The target is acyl carrier protein: MSYVEAIAQVVSERTGYKAEDITADHTFAELGIDSLDTVELMMALEDVLGFEIELDQAVRTVGELDAFLQGMQG

The starting antibody Fv, with its heavy chain (HC) and light chain (LC) each numbered sequentially, is: VH: EVKLVESGGGLVQPGGSLKLSCAASGITFSDYSMSWVRQTPEKRLEWVAYIFYIGDVTYYPDTVKGRFTISRDNAKNSLYLQMSSLRSEDTAMYYCARHTEDILPASSMDVWGAGTTVTVSS VL: DIQMTQSPSSLSASLGGKVTITCKASQDIRKLLAWYQHKPGKGPRLLIQYASTLQPDIPSRFTGSGSGRDYSFSISNLEPEDIAIYYCLQEFSGYTFGGGTQLEIK

Modelled complex:
Amino acid sequence: MSYVEAIAQVVSERTGYKAEDITADHTFAELGIDSLDTVELMMALEDVLGFEIELDQAVRTVGELDAFLQGMQG
Amino acid sequence: EVKLVESGGGLVQPGGSLKLSCAASGITFSDYSMSWVRQTPEKRLEWVAYIFYIGDVTYYPDTVKGRFTISRDNAKNSLYLQMSSLRSEDTAMYYCARHTEDILPASSMDVWGAGTTVTVSS
Amino acid sequence: DIQMTQSPSSLSASLGGKVTITCKASQDIRKLLAWYQHKPGKGPRLLIQYASTLQPDIPSRFTGSGSGRDYSFSISNLEPEDIAIYYCLQEFSGYTFGGGTQLEIK
């Protein structure tokens, strides 16, 4: 199950990007997500997905977050 | 080798102003978000300012908000802290710190300078 | 704001021994906790990210653990160069340091 659409929706609600313009290759930094936004982003994503997310590794891109989430649900 | 060198510290009276500088070398400075952190005479560490790598977003704790301004000049590989309305409790060693690239879940300050001393005293 | 309570404020131990320092957060910080070493005349040195992830050039005798509100940091096989002040840092919401622990080697 891919989470890219859910991630894109959450990012678009917090930035000026349209969800349709967000791809797996985008870094969160180039989408304008700074170091202090990350908690709000993750909390919003948890609300959309309905489960708690606890990252144990660095994640730079939308695709890397998608891969981590897929591994959690595997 | 990555190096951060702070300067501009000194003695200043309460209510005064001072501008700190941090010169970065050995990195592509414009790729990294930056912070200022201070150590009080009591050896407590306190984060006081953050600036995003582009320079368009800044954050401050309430203790300095409205009195301190962080800025950067990416062409000069330089970070600044403009301090105004200084108080005795602002007396500290001030460190410039580089964040790891902005990543989830959090970036950490991985490279620090040796600091510059600010003393606010009558 | 998140408060960090670090214990003890100072401790003394023998060469080759082991010490443990704790930090307690005022709320769950989801393991977003770093540990720093600070020696006079230098800037702090990052040792551990994400509660337990050791930085590349840091010896494995440094360890970190914990979750929720409760975190621990240990140094085994103590060496003279370990004399320093150690700080935890929460990175969950802004940045808050613990009060620090001065380590002495006797």
């Amino acid at each position: 199950m891919s989470y890219v659409e859910a991630i894109a929706q959450v990012v678009s609600e917090r930035t000026g990007y349209k969800a349709e313009d967000i791809t797996a290759d985008h870094t969160f930094a180039e989408l304008g997500i700074d170091s202090l936004d990350t908690v709000e982003l993750m909390m919003a994503l948890e609300d959309v997905l309905g489960f708690e997310i606890e990252l144990d590794q660095a994640v730079r891109t939308v695709g890397e977050l998608d891969a981590f989430l897929q591994g959690m649900q595997g | 080798e990555v190096k951060l060198v702070e300067s501009g510290g000194g003695l200043v009276q309460p209510g005064g102003s001072l501008k700190l500088s941090c010169a970065a070398s050995g990195i592509t400075f414009s790729d990294y978000s930056m912070s200022w952190v201070r150590q009080t005479p009591e050896k407590r560490l306190e984060w006081v300012a953050y600036i995003f790598y582009i320079g368009d977003v800044t954050y401050y704790p309430d203790t300095v908000k409205g009195r301190f301004t962080i800025s950067r000049d990416n062409a000069k590989n330089s970070l600044y802290l403009q301090m105004s309305s200084l108080r005795s409790e602002d007396t500290a060693m001030y460190y410039c710190a580089r964040h790891t690239e902005d990543i989830l879940p959090a970036s950490s300050m991985d490279v620090w300078g040796a600091g510059t001393t600010v003393t606010v005293s009558s | 704001d998140i408060q960090m309570t670090q214990s003890p404020s100072s401790l003394s131990a023998s060469l080759g021994g082991k010490v443990t320092i704790t930090c307690k957060a005022s709320q769950d910080i989801r393991k977003l906790l770093a540990w720093y070493q600070h020696k006079p005349g230098k800037g702090p040195r990052l040792l551990i990210q994400y509660a337990s992830t050791l930085q590349p050039d840091i010896p494995s005798r440094f360890t970190g653990s914990g979750s929720g509100r409760d975190y621990s940091f240990s140094i085994s096989n103590l060496e003279p160069e370990d004399i320093a002040i150690y700080y935890c840092l929460q990175e969950f919401s802004g940045y808050t340091f613990g009060g620090g622990t001065q380590l002495e080697i006797k």

Every structure and every change in binding described here is computed rather than measured.

The first variant, LC R30F, comes out far behind the starting design in the prediction. LC R30, in CDR-L1, forms salt bridges with the target's E46 and E52 and also rests against E52. Phenylalanine offers bulk but no charge to pair with those carboxylates, and the modelled complex has no reliable arrangement. The starting design remains the incumbent, the design on which each new variant is built and against which it is judged.

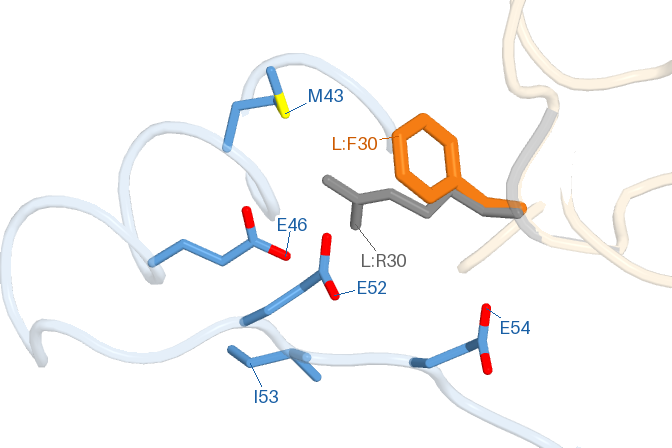
LC R30F is laid onto the earlier design's pose near target E46, E52 and E54, with the old side chain gray, the new one orange and target residues blue. Dashes in these pictures mark polar contacts in a single prediction; a bond that most other predictions lack is treated as absent in the text.

LC R30A is predicted to be severely damaging. Alanine is too small to crowd its neighbours, so an awkward aromatic ring cannot be the whole explanation at this position. The antibody again cannot be placed with confidence, and the likely common cause is the loss of the salt bridges to target E46 and E52.

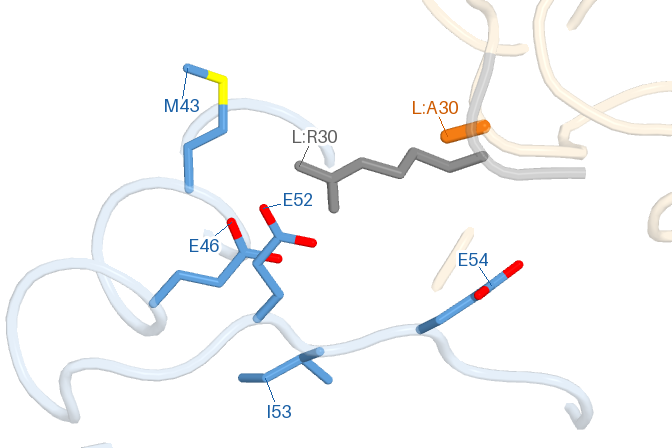
LC R30A is shown with target M43, E46, E52, I53 and E54.

With LC R30S, the prediction falls far behind the incumbent. Serine can donate a hydrogen bond, but it is short and neutral, and no dependable binding geometry emerges. Polarity alone appears to be a poor replacement for a long, positively charged side chain facing the target's glutamates.

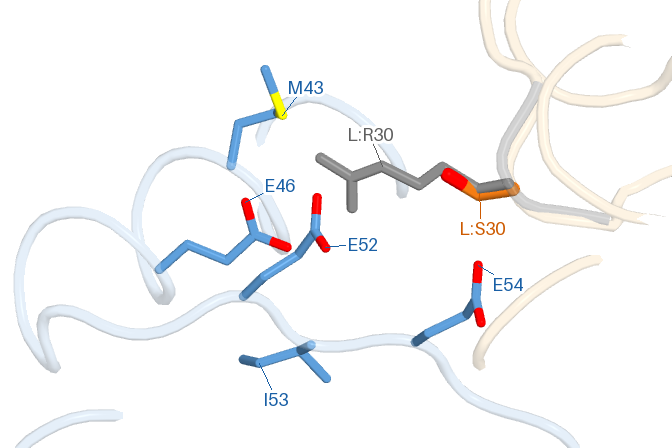
LC R30S is laid onto the earlier design's pose beside target E46, E52 and E54.

In CDR-H3, HC P105N also comes out far behind in the prediction. The proline lies against target L55, while its backbone hydrogen bonds to target T38. With asparagine, the complex is too uncertain for new contacts to be read. Proline restricts backbone motion and presents a small nonpolar surface, and a more flexible, polar residue plausibly gives up both benefits.

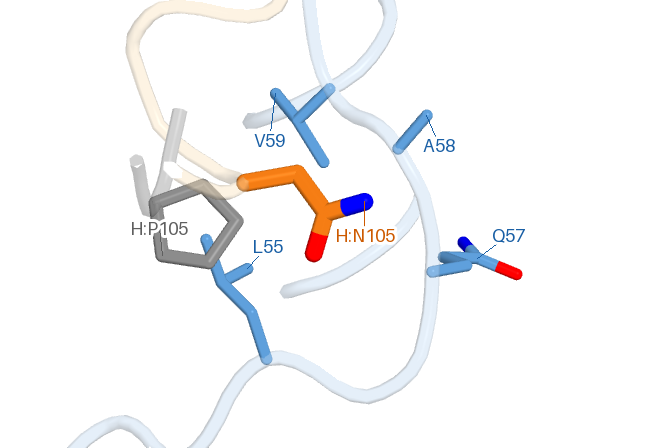
HC P105N is shown with target L55, Q57, A58 and V59.

LC F92Y, in CDR-L3, is predicted to be tolerated, leaving the design about level with the incumbent. Either ring sits against V39 on a target helix, and elsewhere HC D102 picks up a contact with target A58. The added hydroxyl seems neither to disturb the packing nor to find a useful partner. The substitution is not carried into the next variant.

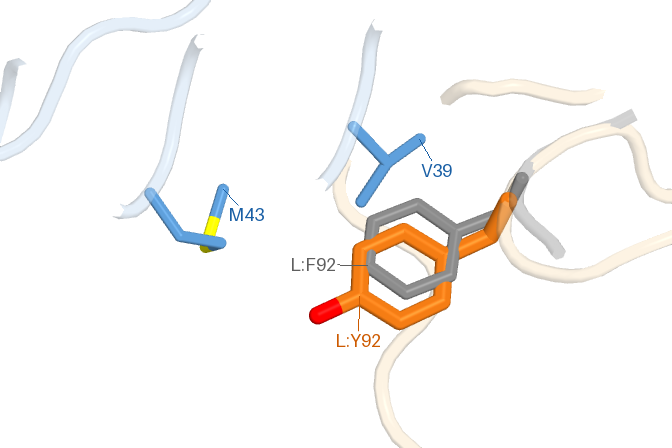
LC F92Y appears beside target V39 and M43.

Combining LC R30Y with LC F92W is predicted to do heavy damage. The original residues pair with target E46 and E52 and cover target V39, respectively, whereas the variant has no trustworthy placement. Losing the arginine could account for this, given the single substitutions at that position, so the effect of the tryptophan remains unknown.

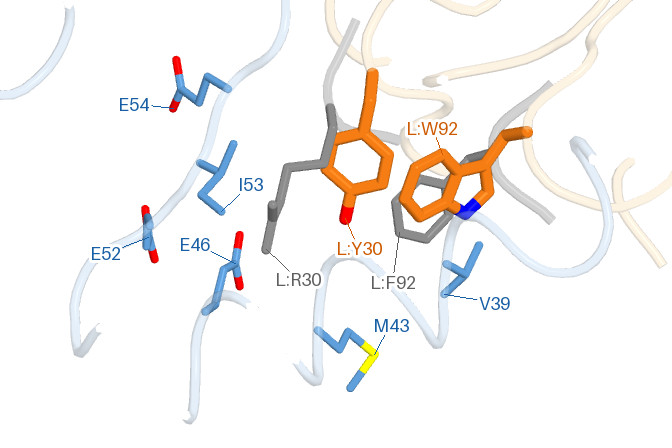
LC R30Y and LC F92W are shown with target V39, M43, E46 and E52.

HC S33D, in CDR-H1, comes out ahead in the prediction. The serine has no consistent contact with the target, but aspartate hydrogen bonds to target S35, and HC D102 gains a contact with target A58. A carboxylate reaches farther than a serine hydroxyl and is a good hydrogen bond acceptor, which probably explains the benefit. This variant becomes the incumbent.

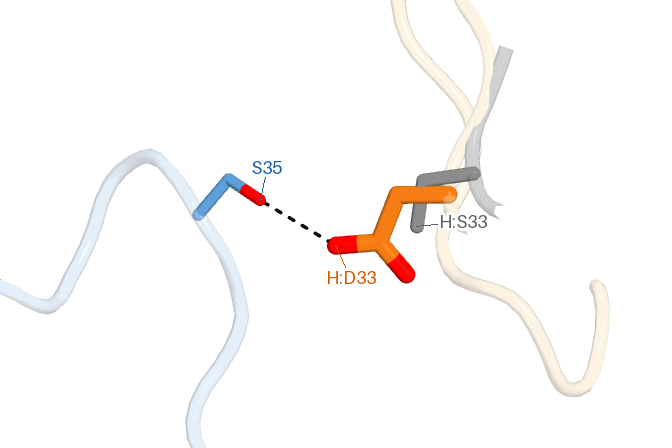
HC S33D is shown next to target S35.

HC P105L falls far behind this new incumbent in the prediction. Leucine still touches target L55, but the backbone hydrogen bond to target T38 disappears. Neighbouring HC L104 also loses its backbone hydrogen bond with target V59 and its contact with L41, and LC Y50 parts from target Q57. New packing elsewhere, against target L65, S35 and V39, does not compensate. Together with the asparagine result, this suggests that proline holds the loop in the shape its backbone bonds require.

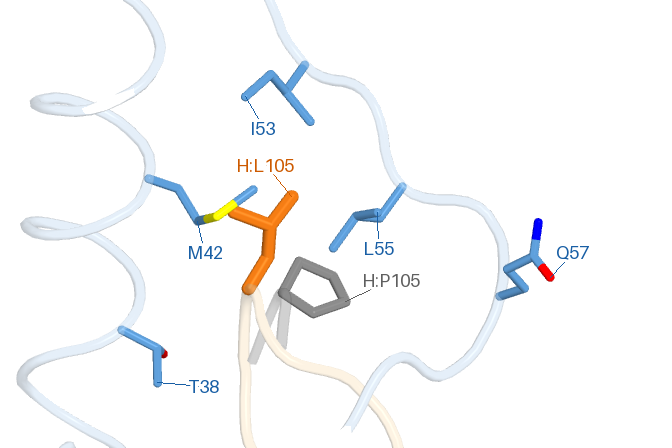
HC P105L appears among target T38, M42, I53, L55 and Q57.

In CDR-H2, HC F52V is predicted to be strongly damaging. Phenylalanine spreads across the target loop at G32, I33 and D34, while valine reaches only D34. Although HC I103 gains a contact with target D34, HC Y50 loses its own, HC D33 loses its hydrogen bond to target S35, and HC Y53 leaves target A29. The broad ring apparently helps seat the residues around it.

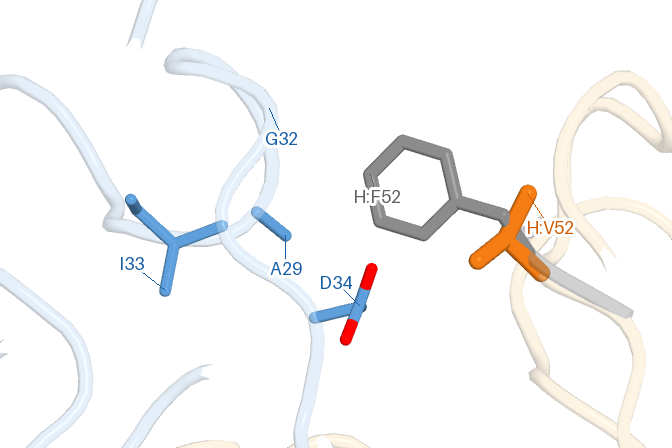
HC F52V is shown with target A29, G32, I33 and D34.

The prediction puts HC D33Y far behind the incumbent. Tyrosine presses against target D34 and S35 and replaces the aspartate's hydrogen bond with one to the S35 backbone. Meanwhile HC Y50 stops packing against those same residues, and HC Y59 loses its hydrogen bond to target D34. The large ring probably makes its contacts by displacing its neighbours, which shows why a substitution has to be read together with its surroundings.

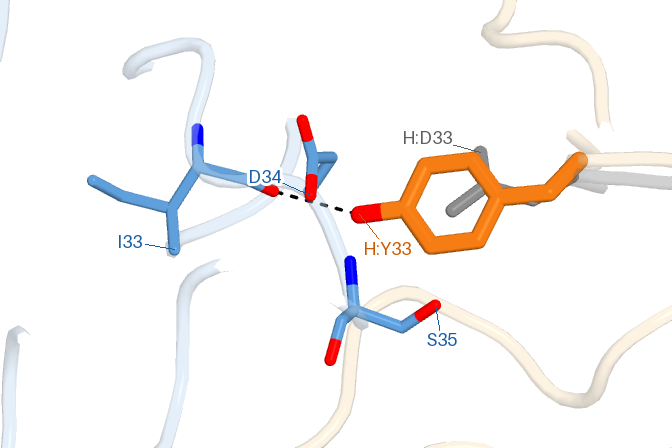
HC D33Y appears beside target I33, D34 and S35.

HC F52M comes out behind in the prediction. Methionine keeps the contacts with target G32 and D34 but misses I33, while HC D33 gains a hydrogen bond to the backbone of target S35. The setback is smaller than with valine, consistent with a long, flexible side chain replacing some of the ring's coverage. Phenylalanine stays.

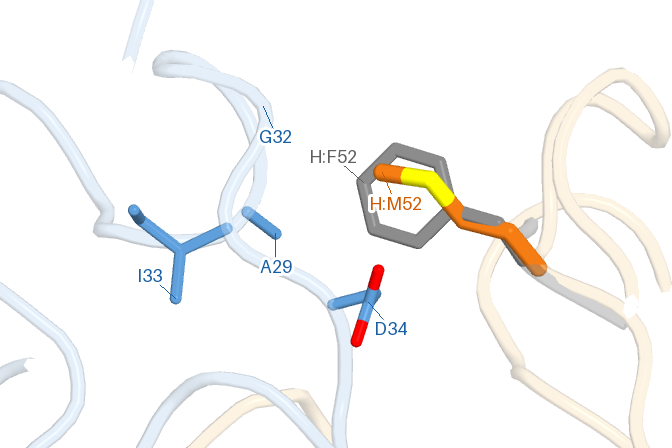
HC F52M is drawn with target A29, G32, I33 and D34.

LC R30G is predicted to be highly damaging. With no side chain, the position gives up its salt bridges to target E46 and E52 and only grazes E54. The adjacent LC K31 also loses its salt bridge with target E54. As with the other replacements, the missing positive charge is the likely cause, and glycine's flexibility may further unsettle the loop.

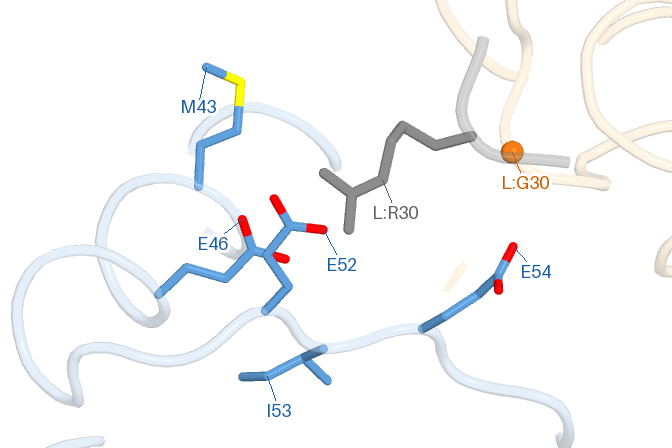
LC R30G is shown near target E46, E52 and E54.

HC L104I, in CDR-H3, is predicted to be advantageous. Isoleucine preserves the packing against target F28, T38, M42 and V59, along with the backbone hydrogen bond to V59. It exchanges target L41 for L55, and HC D102 gains a contact with target V59. The two side chains have the same size and differ in where they branch, so a better fit to this largely nonpolar surface is a reasonable inference. The incumbent now carries HC S33D and HC L104I.

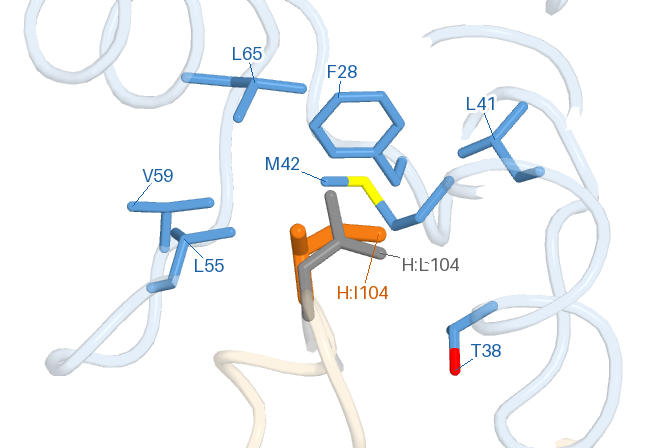
HC L104I is shown among target F28, T38, L41, M42, L55 and V59.

Farther along CDR-H3, HC S107D lands far behind in the prediction. Both serine and aspartate hydrogen bond to target S35, and the only loss is the contact between HC D102 and target V59, so the contacts do not explain so large an effect. One possibility is that another carboxylate is costly near target S35, which HC D33 already engages.

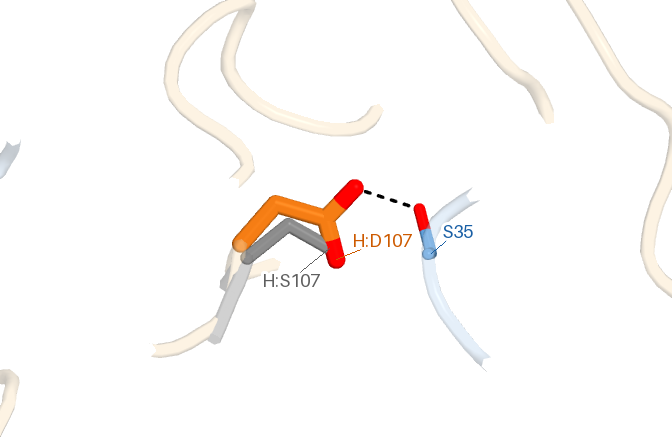
HC S107D appears next to target S35.

HC Y59R, in CDR-H2, is predicted to be damaging. Tyrosine hydrogen bonds to target D34 and lies against both D34 and L36. Arginine retains the L36 contact and forms salt bridges with target D34 and D37, and HC W47 also reaches target L36. These apparent gains leave the outcome unexplained. Perhaps the new charge pairs do not repay the cost of stripping water from them, ordering a flexible side chain and losing the ring's packing.

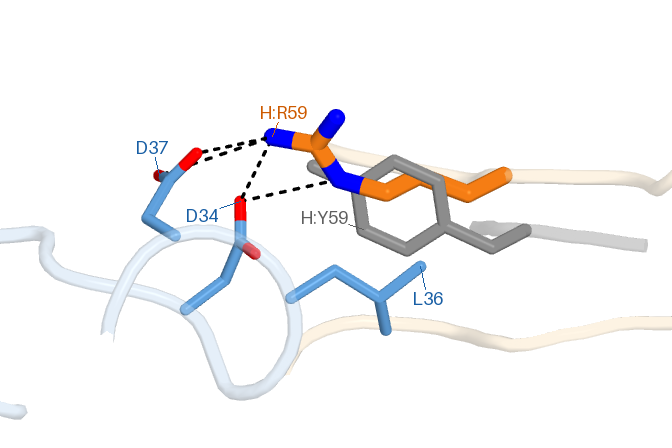
HC Y59R is shown with target D34, L36 and D37.

HC F52T trails the incumbent by a wide margin in the prediction. The phenylalanine's contacts with target G32, I33 and D34 give way to a complex whose geometry is uncertain. Threonine is short and branched like valine, and more polar. All three replacements fit the idea that this target loop needs a broad, nonpolar face against it.

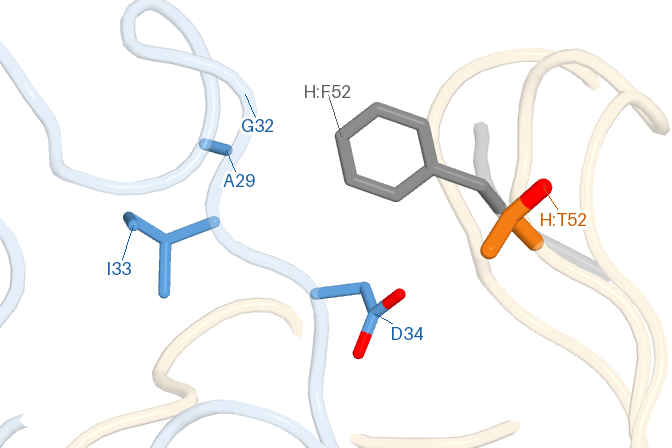
HC F52T appears with target A29, G32, I33 and D34.

At the next position in CDR-H2, HC Y53R comes out ahead in the prediction. Arginine touches target A29 just as tyrosine does, without forming a salt bridge. Elsewhere HC I103 gains target D34 and LC Y50 gains target D56, while HC D102 loses target A58 and V59. This reshuffling offers no clear explanation, though a positive charge may suit an acidic target with E30 nearby. HC Y53R joins the incumbent.

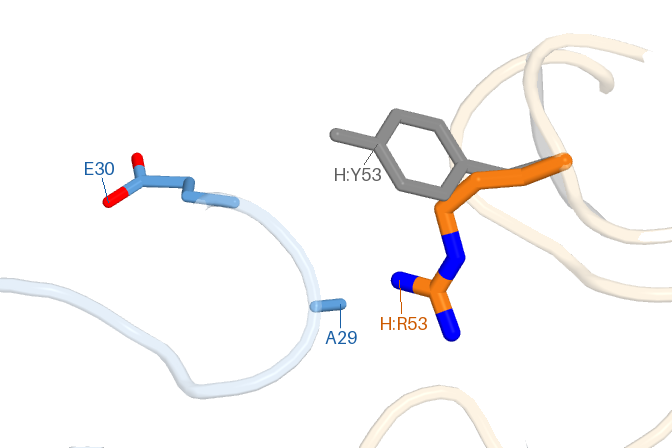
HC Y53R is shown beside target A29 and E30.

HC V57S and LC F92Y together are predicted to be advantageous. In CDR-H2, the valine only brushes target D34, whereas serine hydrogen bonds to it. LC Y92 keeps the phenylalanine's contact with target V39. The new hydrogen bond is a plausible contributor, since LC F92Y alone makes little difference in the starting design. However, HC V57S is not tested separately, so the gain belongs to the pair, and both are kept.

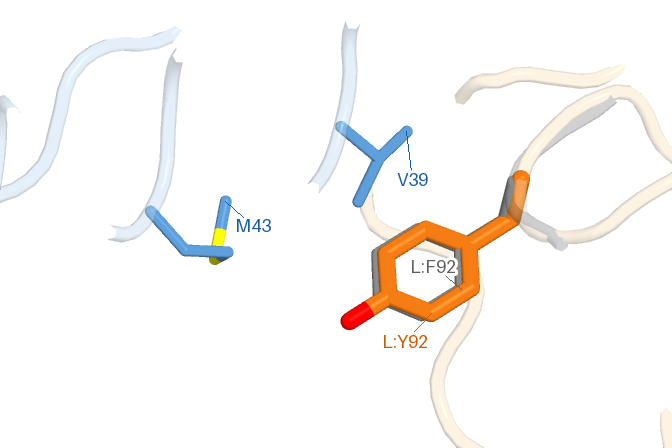
LC F92Y is drawn with target V39 and M43.

This last incumbent is the best design overall and comes out far ahead of the start in the prediction, with a confidently modelled interface. It carries HC S33D, HC Y53R, HC V57S, HC L104I and LC F92Y: VH: EVKLVESGGGLVQPGGSLKLSCAASGITFSDYDMSWVRQTPEKRLEWVAYIFRIGDSTYYPDTVKGRFTISRDNAKNSLYLQMSSLRSEDTAMYYCARHTEDIIPASSMDVWGAGTTVTVSS VL: DIQMTQSPSSLSASLGGKVTITCKASQDIRKLLAWYQHKPGKGPRLLIQYASTLQPDIPSRFTGSGSGRDYSFSISNLEPEDIAIYYCLQEYSGYTFGGGTQLEIK

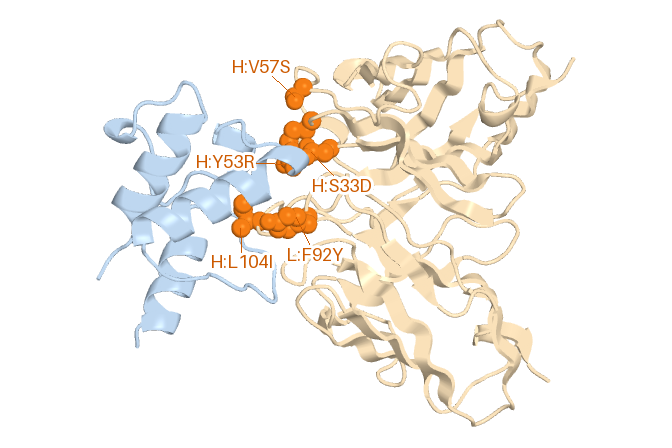
The whole final complex is shown with the target pale blue, the binder pale orange and the side chains that differ from the start as orange spheres.

Against this target, the predictions favor long, positive side chains facing the acidic patch of E46, E52 and E54. LC R30 and LC K31 supply them, and every variant that removes that arginine fares much worse. HC E101 and HC D102 provide the opposite pairing with target R60. On the surface around target F28, T38, M42, L55 and V59, the preference is for nonpolar residues on a well-defined loop: HC I103 and HC I104 for packing, and proline at HC 105, with the backbone hydrogen bonds to target T38 and V59 intact.

Along target G32 to L36, the predictions favor aromatic rings at HC F52 and HC Y59, alongside HC Y50, with compact hydrogen bonding groups around them. HC D33 and HC S107 engage target S35, and HC S57 engages target D34. Arginine is preferred to tyrosine at HC 53, while either phenylalanine or tyrosine serves at LC 92 against target V39.

The changes to avoid, by these predictions, are neutralizing LC R30, replacing HC P105, removing the ring at HC 52, crowding HC 33 and making HC 107 acidic. Charge has to be judged site by site: aspartate helps at HC 33 and hurts at HC 107, and arginine helps at HC 53 but hurts at HC 59 despite its new salt bridges.